# Fitting a minibinder to a PIN domain

The starting design was a 92-residue minibinder with four helices, set against a PIN domain-containing protein from Chloroflexota. All structures here are computer models, and all binding effects are predictions from them, not measurements.

Target sequence: MILLDSNIFIIDRFFKRDVHYSVNRQLVEKLPTLDAGISIYGLLEICGLASFNLSEVELARWFYHFDQLYNVQVVFPKNLERPAEQYFDSILDEMYRLFVKKMTFVDAVILSIAEEYEMSHFITWNKKHFEGRTSIVVATPDDFLALSPT

Starting binder sequence: SDFKPTKKQKKAVRPFIKYLIEQLRQIDNAGDILVILAYLIQAFGPYSKKLKNDLKDILQDAIKNMMKGEDVKDIAEDVIEDLQKAFDKFLS

Modelled complex:
């Protein structure tokens, strides 16, 4: 499964004159044939950024029906039921790992989803923000499309 | 009944809450506020029904204010104040 960054969908919806739009559109058009997802955190990031530009109806459609809109899975963190002490200590360990990644909290949390699900790629236009901070393969849309030319 | 963190656990959690509050002070993206709140609900909600409900109320208020077009920094300041109150109760 590949995980898509929020900027792919922001460009597709709002920045059709962006230099990356054409390649970004090619990736979006392939989504029905890909095993692709967006994190719940990426979806919230999109909805917050888009809130000034969407009606209440459009925002609800993006939030509740994004999977139908873009043919992607909305991916949630794995929630493992455990005794409260064990689960609380695991949250402390997670917080430490996020803290030491030396990136914004939001970016760190999004990458933690890709790592938890052992995803093959994280696709983003902001490759420099994520490279060297994860074992997940980070690629731009154009890098990814070059690896999968069909 | 709600889980009560140990003195060691309280000591470990407080710096992280402080870190998130500093992230909120520097926010220029409304979506990042929602992500921080959603993370806190997911991480801490299982341990306290009161904290979970407080965090959900903060999230709902933030969404309402975003849809009204309120300034991101004003929303973040309200969220910071309410998070401090909610976690002071939880960690007391």
């Amino acid at each position: 499964m590949i995980l898509l960054d929020s900027n792919i969908f922001i460009i597709d919806r709002f920045f059709k004159r962006d230099v990356h739009y054409s390649v970004n559109r090619q990736l979006v058009e392939k989504l029905p044939t890909l095993d692709a997802g967006i994190s719940i955190y990426g979806l919230l990031e999109i909805c917050g950024l888009a809130s000034f530009n969407l009606s209440e109806v459009e925002l609800a459609r993006w939030f509740y029906h994004f999977d139908q809109l873009y043919n992607v899975q909305v991916v949630f963190p794995k929630n493992l039921e455990r005794p409260a002490e064990q689960y609380f200590d695991s949250i402390l360990d997670e917080m430490y790992r996020l803290f030491v990644k030396k990136m914004t909290f939001v970016d760190a949390v999004i990458l933690s989803i890709a790592e938890e699900y052992e995803m093959s790629h994280f696709i983003t236009w902001n490759k420099k923000h994520f490279e060297g901070r994860t074992s997940i393969v980070v690629a731009t849309p154009d890098d990814f499309l070059a690896l999968s030319p069909t | 009944s709600d889980f009560k963190p140990t003195k060691k656990q309280k000591k470990a959690v407080r710096p992280f809450i402080k870190y998130l509050i500093e992230q909120l002070r520097q926010i220029d993206n409304a979506g990042d506020i929602l992500v921080i709140l959603a993370y806190l609900i997911q991480a801490f909600g299982p341990y306290s029904k009161k904290l979970k409900n407080d965090l959900k109320d903060i999230l709902q208020d933030a969404i309402k204010n975003m849809m009204k077009g309120e300034d991101v920094k004003d929303i973040a300041e309200d969220v910071i104040e309410d998070l401090q109150k909610a976690f002071d109760k939880f960690l007391s």

The binder's second helix ran along the target's Y41, F105 and V106. Its first helix reached the target's M95 and F99, its third met E56 and L59, and several of its side chains gathered around the target's F88. Each candidate was made from the working design, the best one so far.

## The second helix and its neighbours

The first candidate changed Y to W at position 39. The tyrosine lay against the target's Y41, L98, F105 and V109 and hydrogen-bonded to E94. The change gave an equivalent predicted binder, so the starting design stayed. Tryptophan touched the same residues without the hydrogen bond, suggesting that a large ring could do without it.

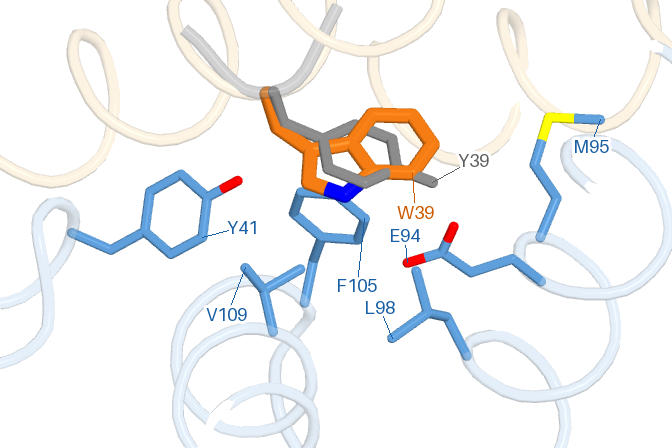
Y to W at position 39 near the target's Y41, E94 and F105, with the old side chain gray, the new one orange and target residues blue. Here and below, any dashes link polar atoms that lie close in one sampled model; some don't hold up in repeat predictions, and the text doesn't count them.

Next came L to V at position 20, V to T at 35, Y to Q at 47 and M to E at 67. On the target, these had touched F105; Y41 and V106; A84, Y87 and F88; and E56 and L59, respectively. With these changes, the complex was expected to be far less stable. No reliable pose emerged. Shrinking or adding polarity to several hydrophobic contacts probably cost too much, though no single change could be blamed.

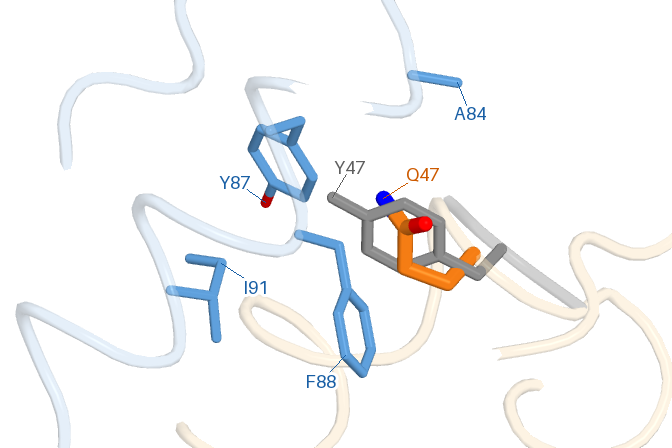
Y to Q at position 47, with the target's A84, Y87 and F88.

Another candidate changed only Y to F at position 47, beside the target's A84, Y87 and F88. In silico, affinity hardly moved. Phenylalanine traded the target's A84 for I91, and the hydroxyl appeared dispensable.

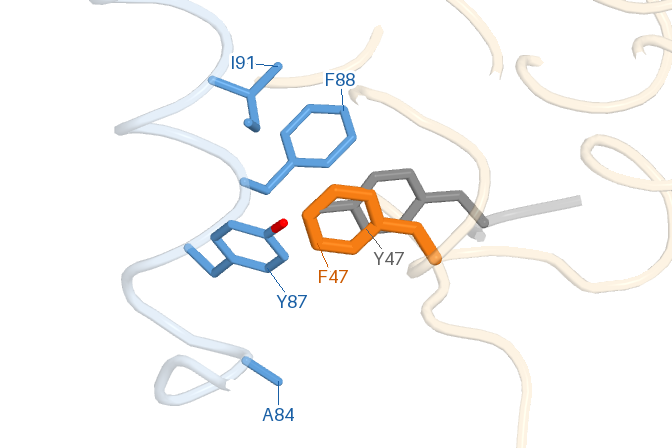
Y to F at position 47, with the target's Y87, F88 and I91.

The next combined A to K at position 30, Q to M at 42, F to E at 44 and M to I at 66. The binder's A30 had no steady partner and M66 only grazed the target, while Q42 met the target's P77 and F44 its F88 and M95. This variant was predicted to be neither stronger nor weaker. Glutamate gave up the ring's contacts and lysine barely reached the target. Methionine found the target's I40, Y41, F76 and L80, and isoleucine its G48, perhaps compensating.

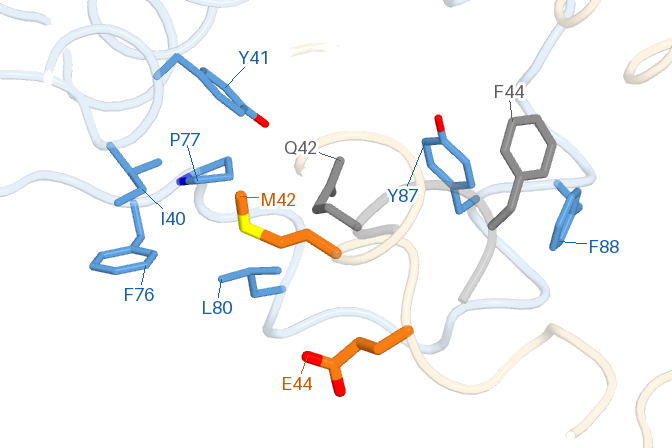
Q to M at position 42 and F to E at 44, with the target's Y41, F76, L80 and F88.

L to I at position 34 altered a side chain that brushed the target's L44 and G48. Predicted affinity stayed level. Isoleucine settled against the target's L44, but the binder's Q42 lost its contact with P77, possibly an even trade.

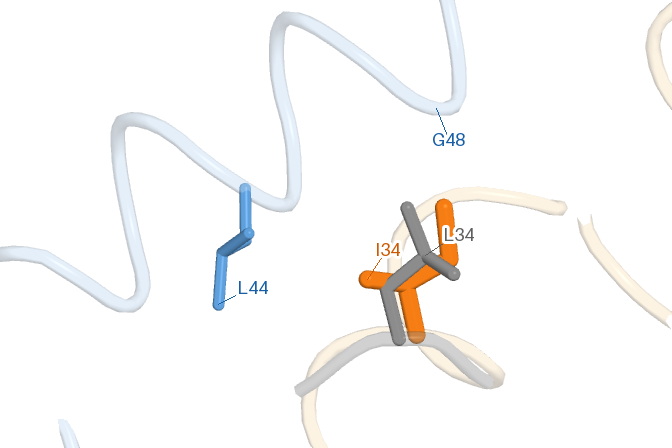
L to I at position 34, with the target's L44 and G48.

## Around the target's F88 and F105

One candidate joined Q to R at position 9, I to V at 36, Y to F at 39 and Y to Q at 47. The binder's Q9 touched the target's F88 and hydrogen-bonded to D89, I36 touched F105, and the tyrosines occupied the target's Y41 and F88 patches. Together, the changes made a poorer predicted binder. Arginine formed salt bridges with the target's E85 and D89, and valine and phenylalanine kept the hydrophobic contacts. The lost hydrogen bond to the target's E94, or polar glutamine beside its aromatic rings, may have outweighed those bridges.

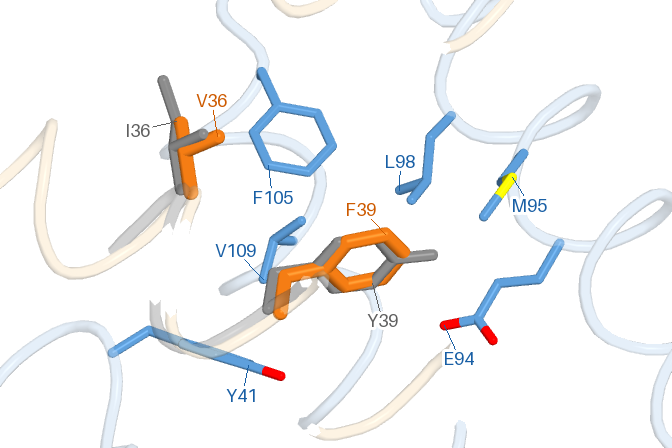
Y to F at position 39 and I to V at 36, with the target's Y41, E94 and F105.

Then came Q to N at position 9, V to F at 35, Q to L at 42 and Y to I at 47. Their old target partners included D89, V106, P77 and F88, respectively. The modelled complex was about as stable as before. Phenylalanine spread onto the target's G42, V109 and I110, leucine met I40 and Y41, and isoleucine held Y87 and F88. Asparagine lost the bond to the target's D89, so gains and losses may have cancelled.

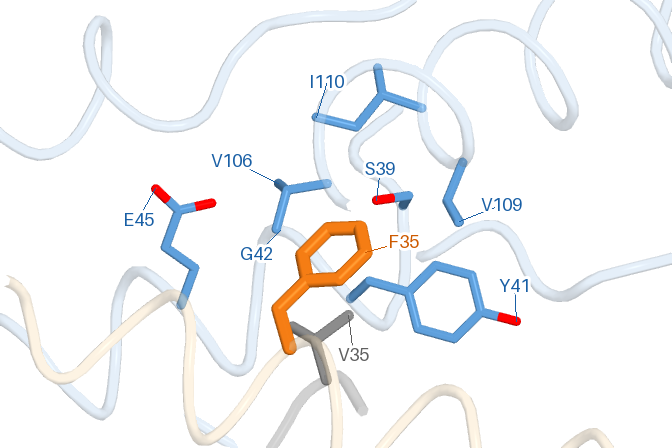
V to F at position 35, with the target's Y41, V106, V109 and I110.

## The edges and the middle of the interface

A to P at position 30 replaced a residue with no consistent target contact. The calculations suggested no real change in affinity. Proline, often comfortable at the start of a helix, reached the target's F52, apparently too little to matter here.

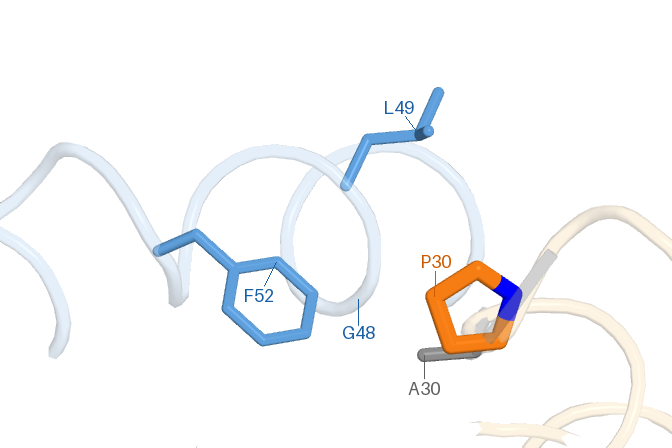
A to P at position 30, with the target's G48, L49 and F52.

V to L at position 13 lengthened a side chain resting on the target's F88. The variant was modelled as binding about equally well. Leucine moved to the target's L92, seemingly exchanging one hydrophobic contact for another.

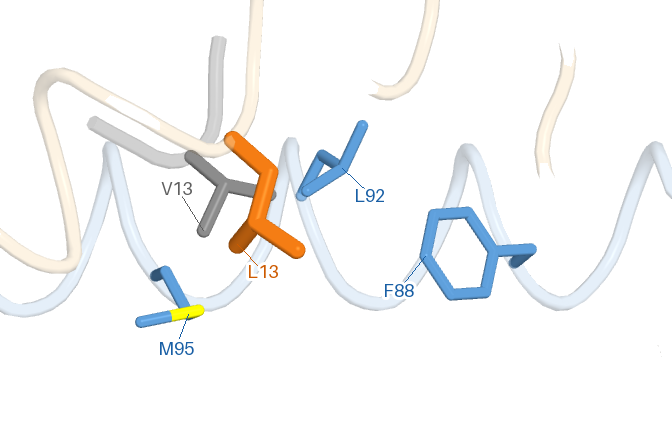
V to L at position 13, with the target's F88, L92 and M95.

Y to E at position 39 replaced the ring lying among the target's Y41, L98, F105 and V109. Predicted affinity fell. Glutamate hydrogen-bonded to the target's Y41 but lost L98 and E94. A negative charge probably suited this mostly hydrophobic site poorly, especially with the target's acidic E94 nearby.

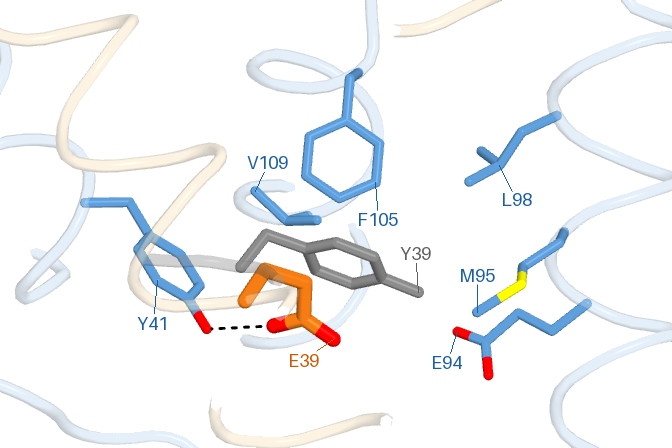
Y to E at position 39, with the target's Y41, E94, L98 and F105.

N to M at position 29 changed a loop residue touching the target's L49. The result was a comparable binder in the models. Methionine found no lasting partner, suggesting that the original contact mattered little.

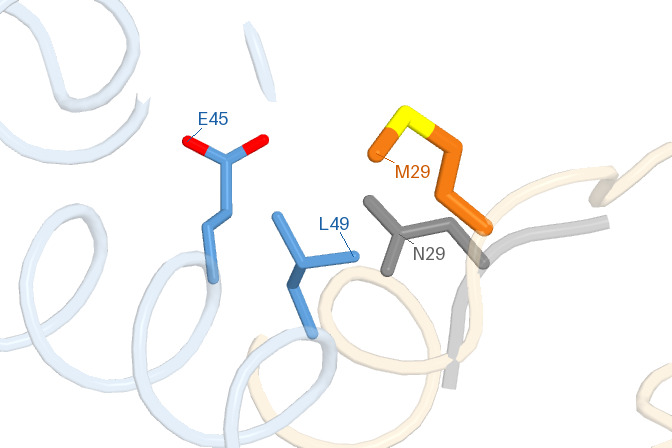
N to M at position 29, with the target's E45 and L49.

The next candidate carried L to Q at position 20, A to P at 38, A to R at 43 and F to Y at 44. The binder's L20 had touched the target's F105, A38 had skimmed Y41 and L44, A43 had met I91, and F44 had met F88 and M95. This complex was predicted to be far less stable, and it had no dependable pose. Proline can disrupt the middle of a helix, and the other changes put polar groups against hydrophobic surface. Any of them could have contributed.

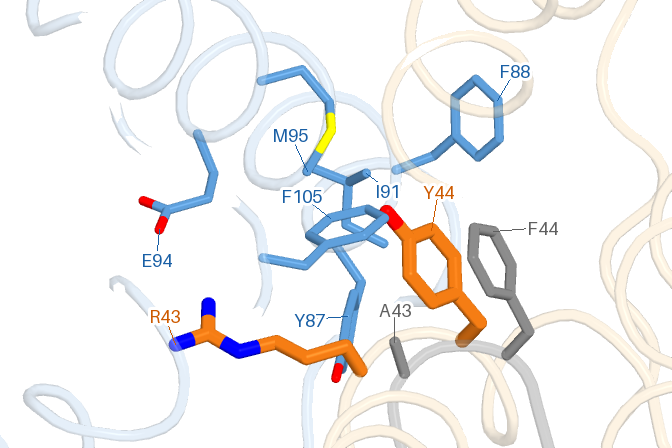
F to Y at position 44 and A to R at 43, with the target's F88, I91 and M95.

Another brought F to Y at position 16, V to S at 35, Y to R at 39 and M to R at 67. On the target, the old residues touched M95 and F105; Y41 and V106; the patch around L98; and E56 and L59. In silico, the combination lowered affinity. Tyrosine kept its partners, serine hydrogen-bonded to the target's Y41 backbone, and the arginines formed salt bridges with E94 and E56. These polar gains may not have repaid the lost hydrophobic packing, including that on the target's L98.

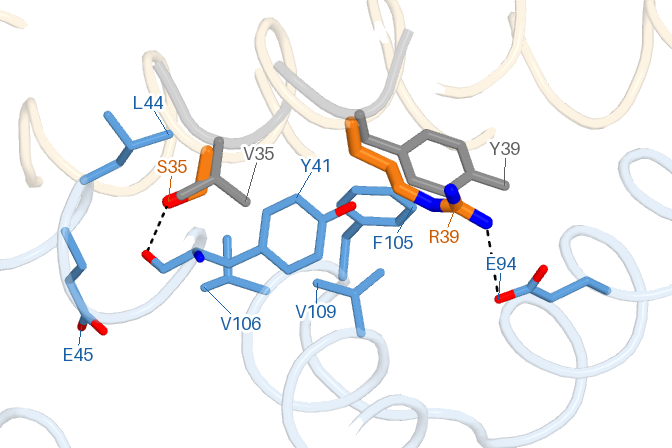
Y to R at position 39 and V to S at 35, with the target's Y41, E94 and V106.

M to W at position 67 enlarged the side chain facing the target's E56 and L59. This variant was computed to bind no better or worse. Tryptophan kept the same partners, so its bulk seemed to add nothing. The working design was still the starting one.

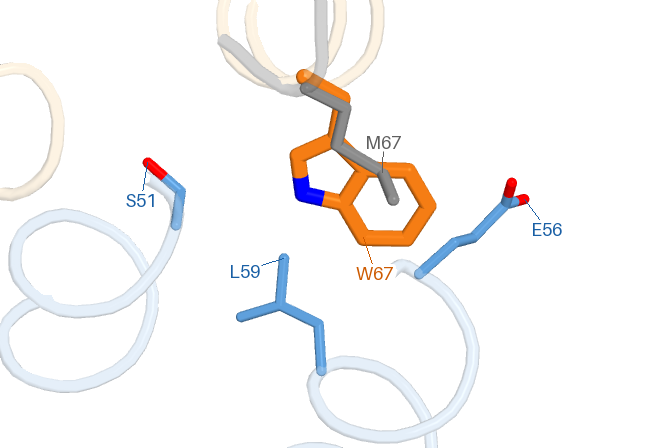
M to W at position 67, with the target's S51, E56 and L59.

## Along the second helix

A to G at position 38 removed a methyl group that only grazed the target's Y41 and L44. Predicted affinity rose, and this became the working design. Glycine itself still barely touched the target, but the binder's A30, L34 and V35 gained contacts with the target's F52, G48 and E45, respectively. Glycine usually weakens a helix, yet here it may have let the helix sit closer.

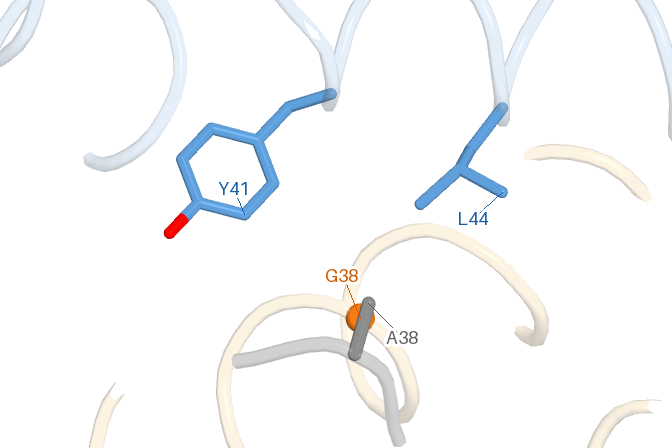
A to G at position 38, with the target's Y41 and L44.

Y to L at position 47 followed. In the working design, the tyrosine hydrogen-bonded to the target's A84 backbone and touched F88 and I91. The change made a far better predicted binder and was kept. Leucine nestled against the target's A84, Y87 and F88, and the binder's Q42 gained a backbone hydrogen bond with the target's Y87. Leucine's shape may have fitted better than a ring. Isoleucine had brought no gain, but it came with other changes and without the glycine.

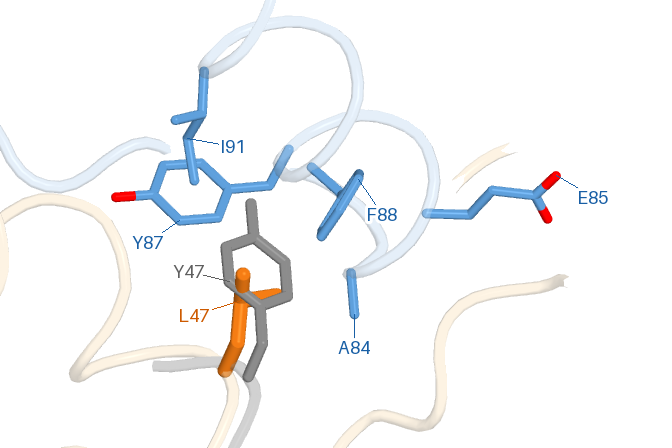
Y to L at position 47, with the target's A84, Y87 and F88.

## The rim of the interface

The next candidate combined F to Y at position 3, Y to E at 19, A to P at 30 and Q to R at 84. The binder's F3 touched the target's A84, E85 and F88, Y19 touched F99, A30 touched G48, and Q84 had no regular partner. The variant was the stronger predicted binder, and all its changes were carried forward. Tyrosine and glutamate kept the old partners, arginine found none, and proline added the target's L49 and F52. Proline alone had made no difference in the starting design, so the source of the gain remained unclear.

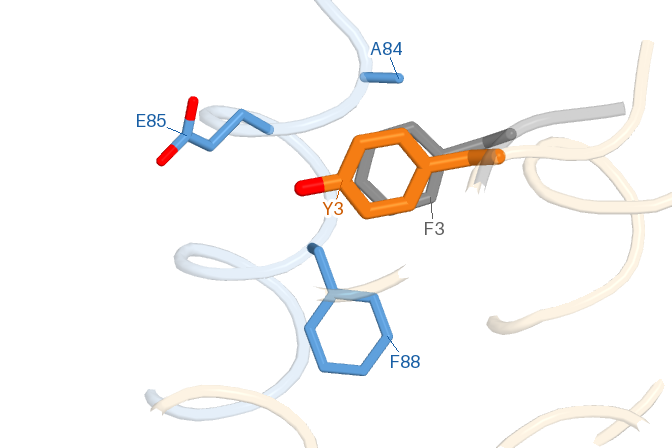
F to Y at position 3, with the target's A84, E85 and F88.

I to L at position 63 altered a residue just within reach of the target's L59. Predicted affinity held steady, and the change was not kept. Leucine made firmer contact with the target's L59, evidently with little effect.

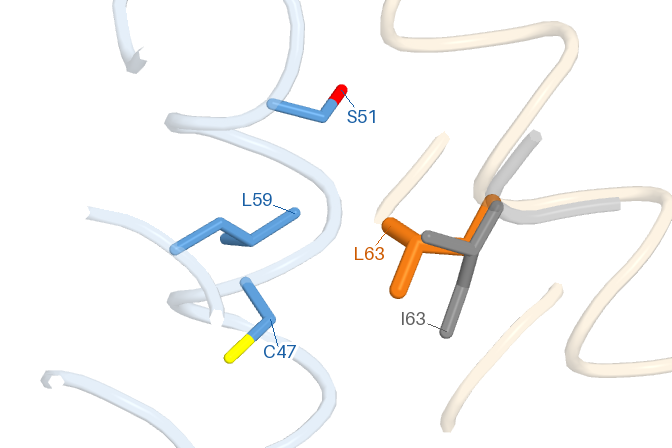
I to L at position 63, with the target's C47, S51 and L59.

## What this target wants

The best design overall carried Y3, E19, P30, G38, L47 and R84, and was predicted to bind far better than the start, with a confidently modelled interface.

Final binder sequence: SDYKPTKKQKKAVRPFIKELIEQLRQIDNPGDILVILGYLIQAFGPLSKKLKNDLKDILQDAIKNMMKGEDVKDIAEDVIEDLRKAFDKFLS

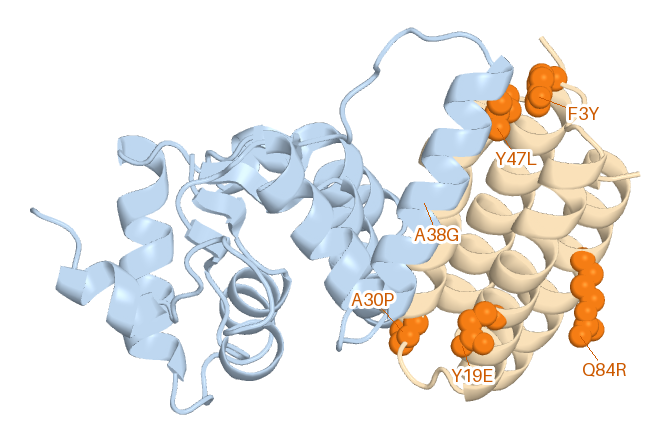
The final complex, with the target pale blue, the binder pale orange and the side chains that differ from the start as orange spheres.

The predictions favor a largely hydrophobic interface built around the binder's second helix. Position 39 suited a large aromatic, tyrosine or tryptophan, against the target's Y41, L98, F105 and V109. Position 38 preferred glycine to alanine, and position 47 did best with leucine against the target's A84, Y87 and F88.

The binder's V13, F16, L20, V35, F44 and M67 supplied the surrounding hydrophobic contacts, although their individual importance was less certain. Positions 13, 29, 34, 63 and 67 tolerated the single changes tried.

The models argue against a charge at binder position 39 and against making several hydrophobic contacts polar at once, even when salt bridges form. Glutamine at 47, proline at 38 and replacements for L20 also call for caution, though each appeared only alongside other changes.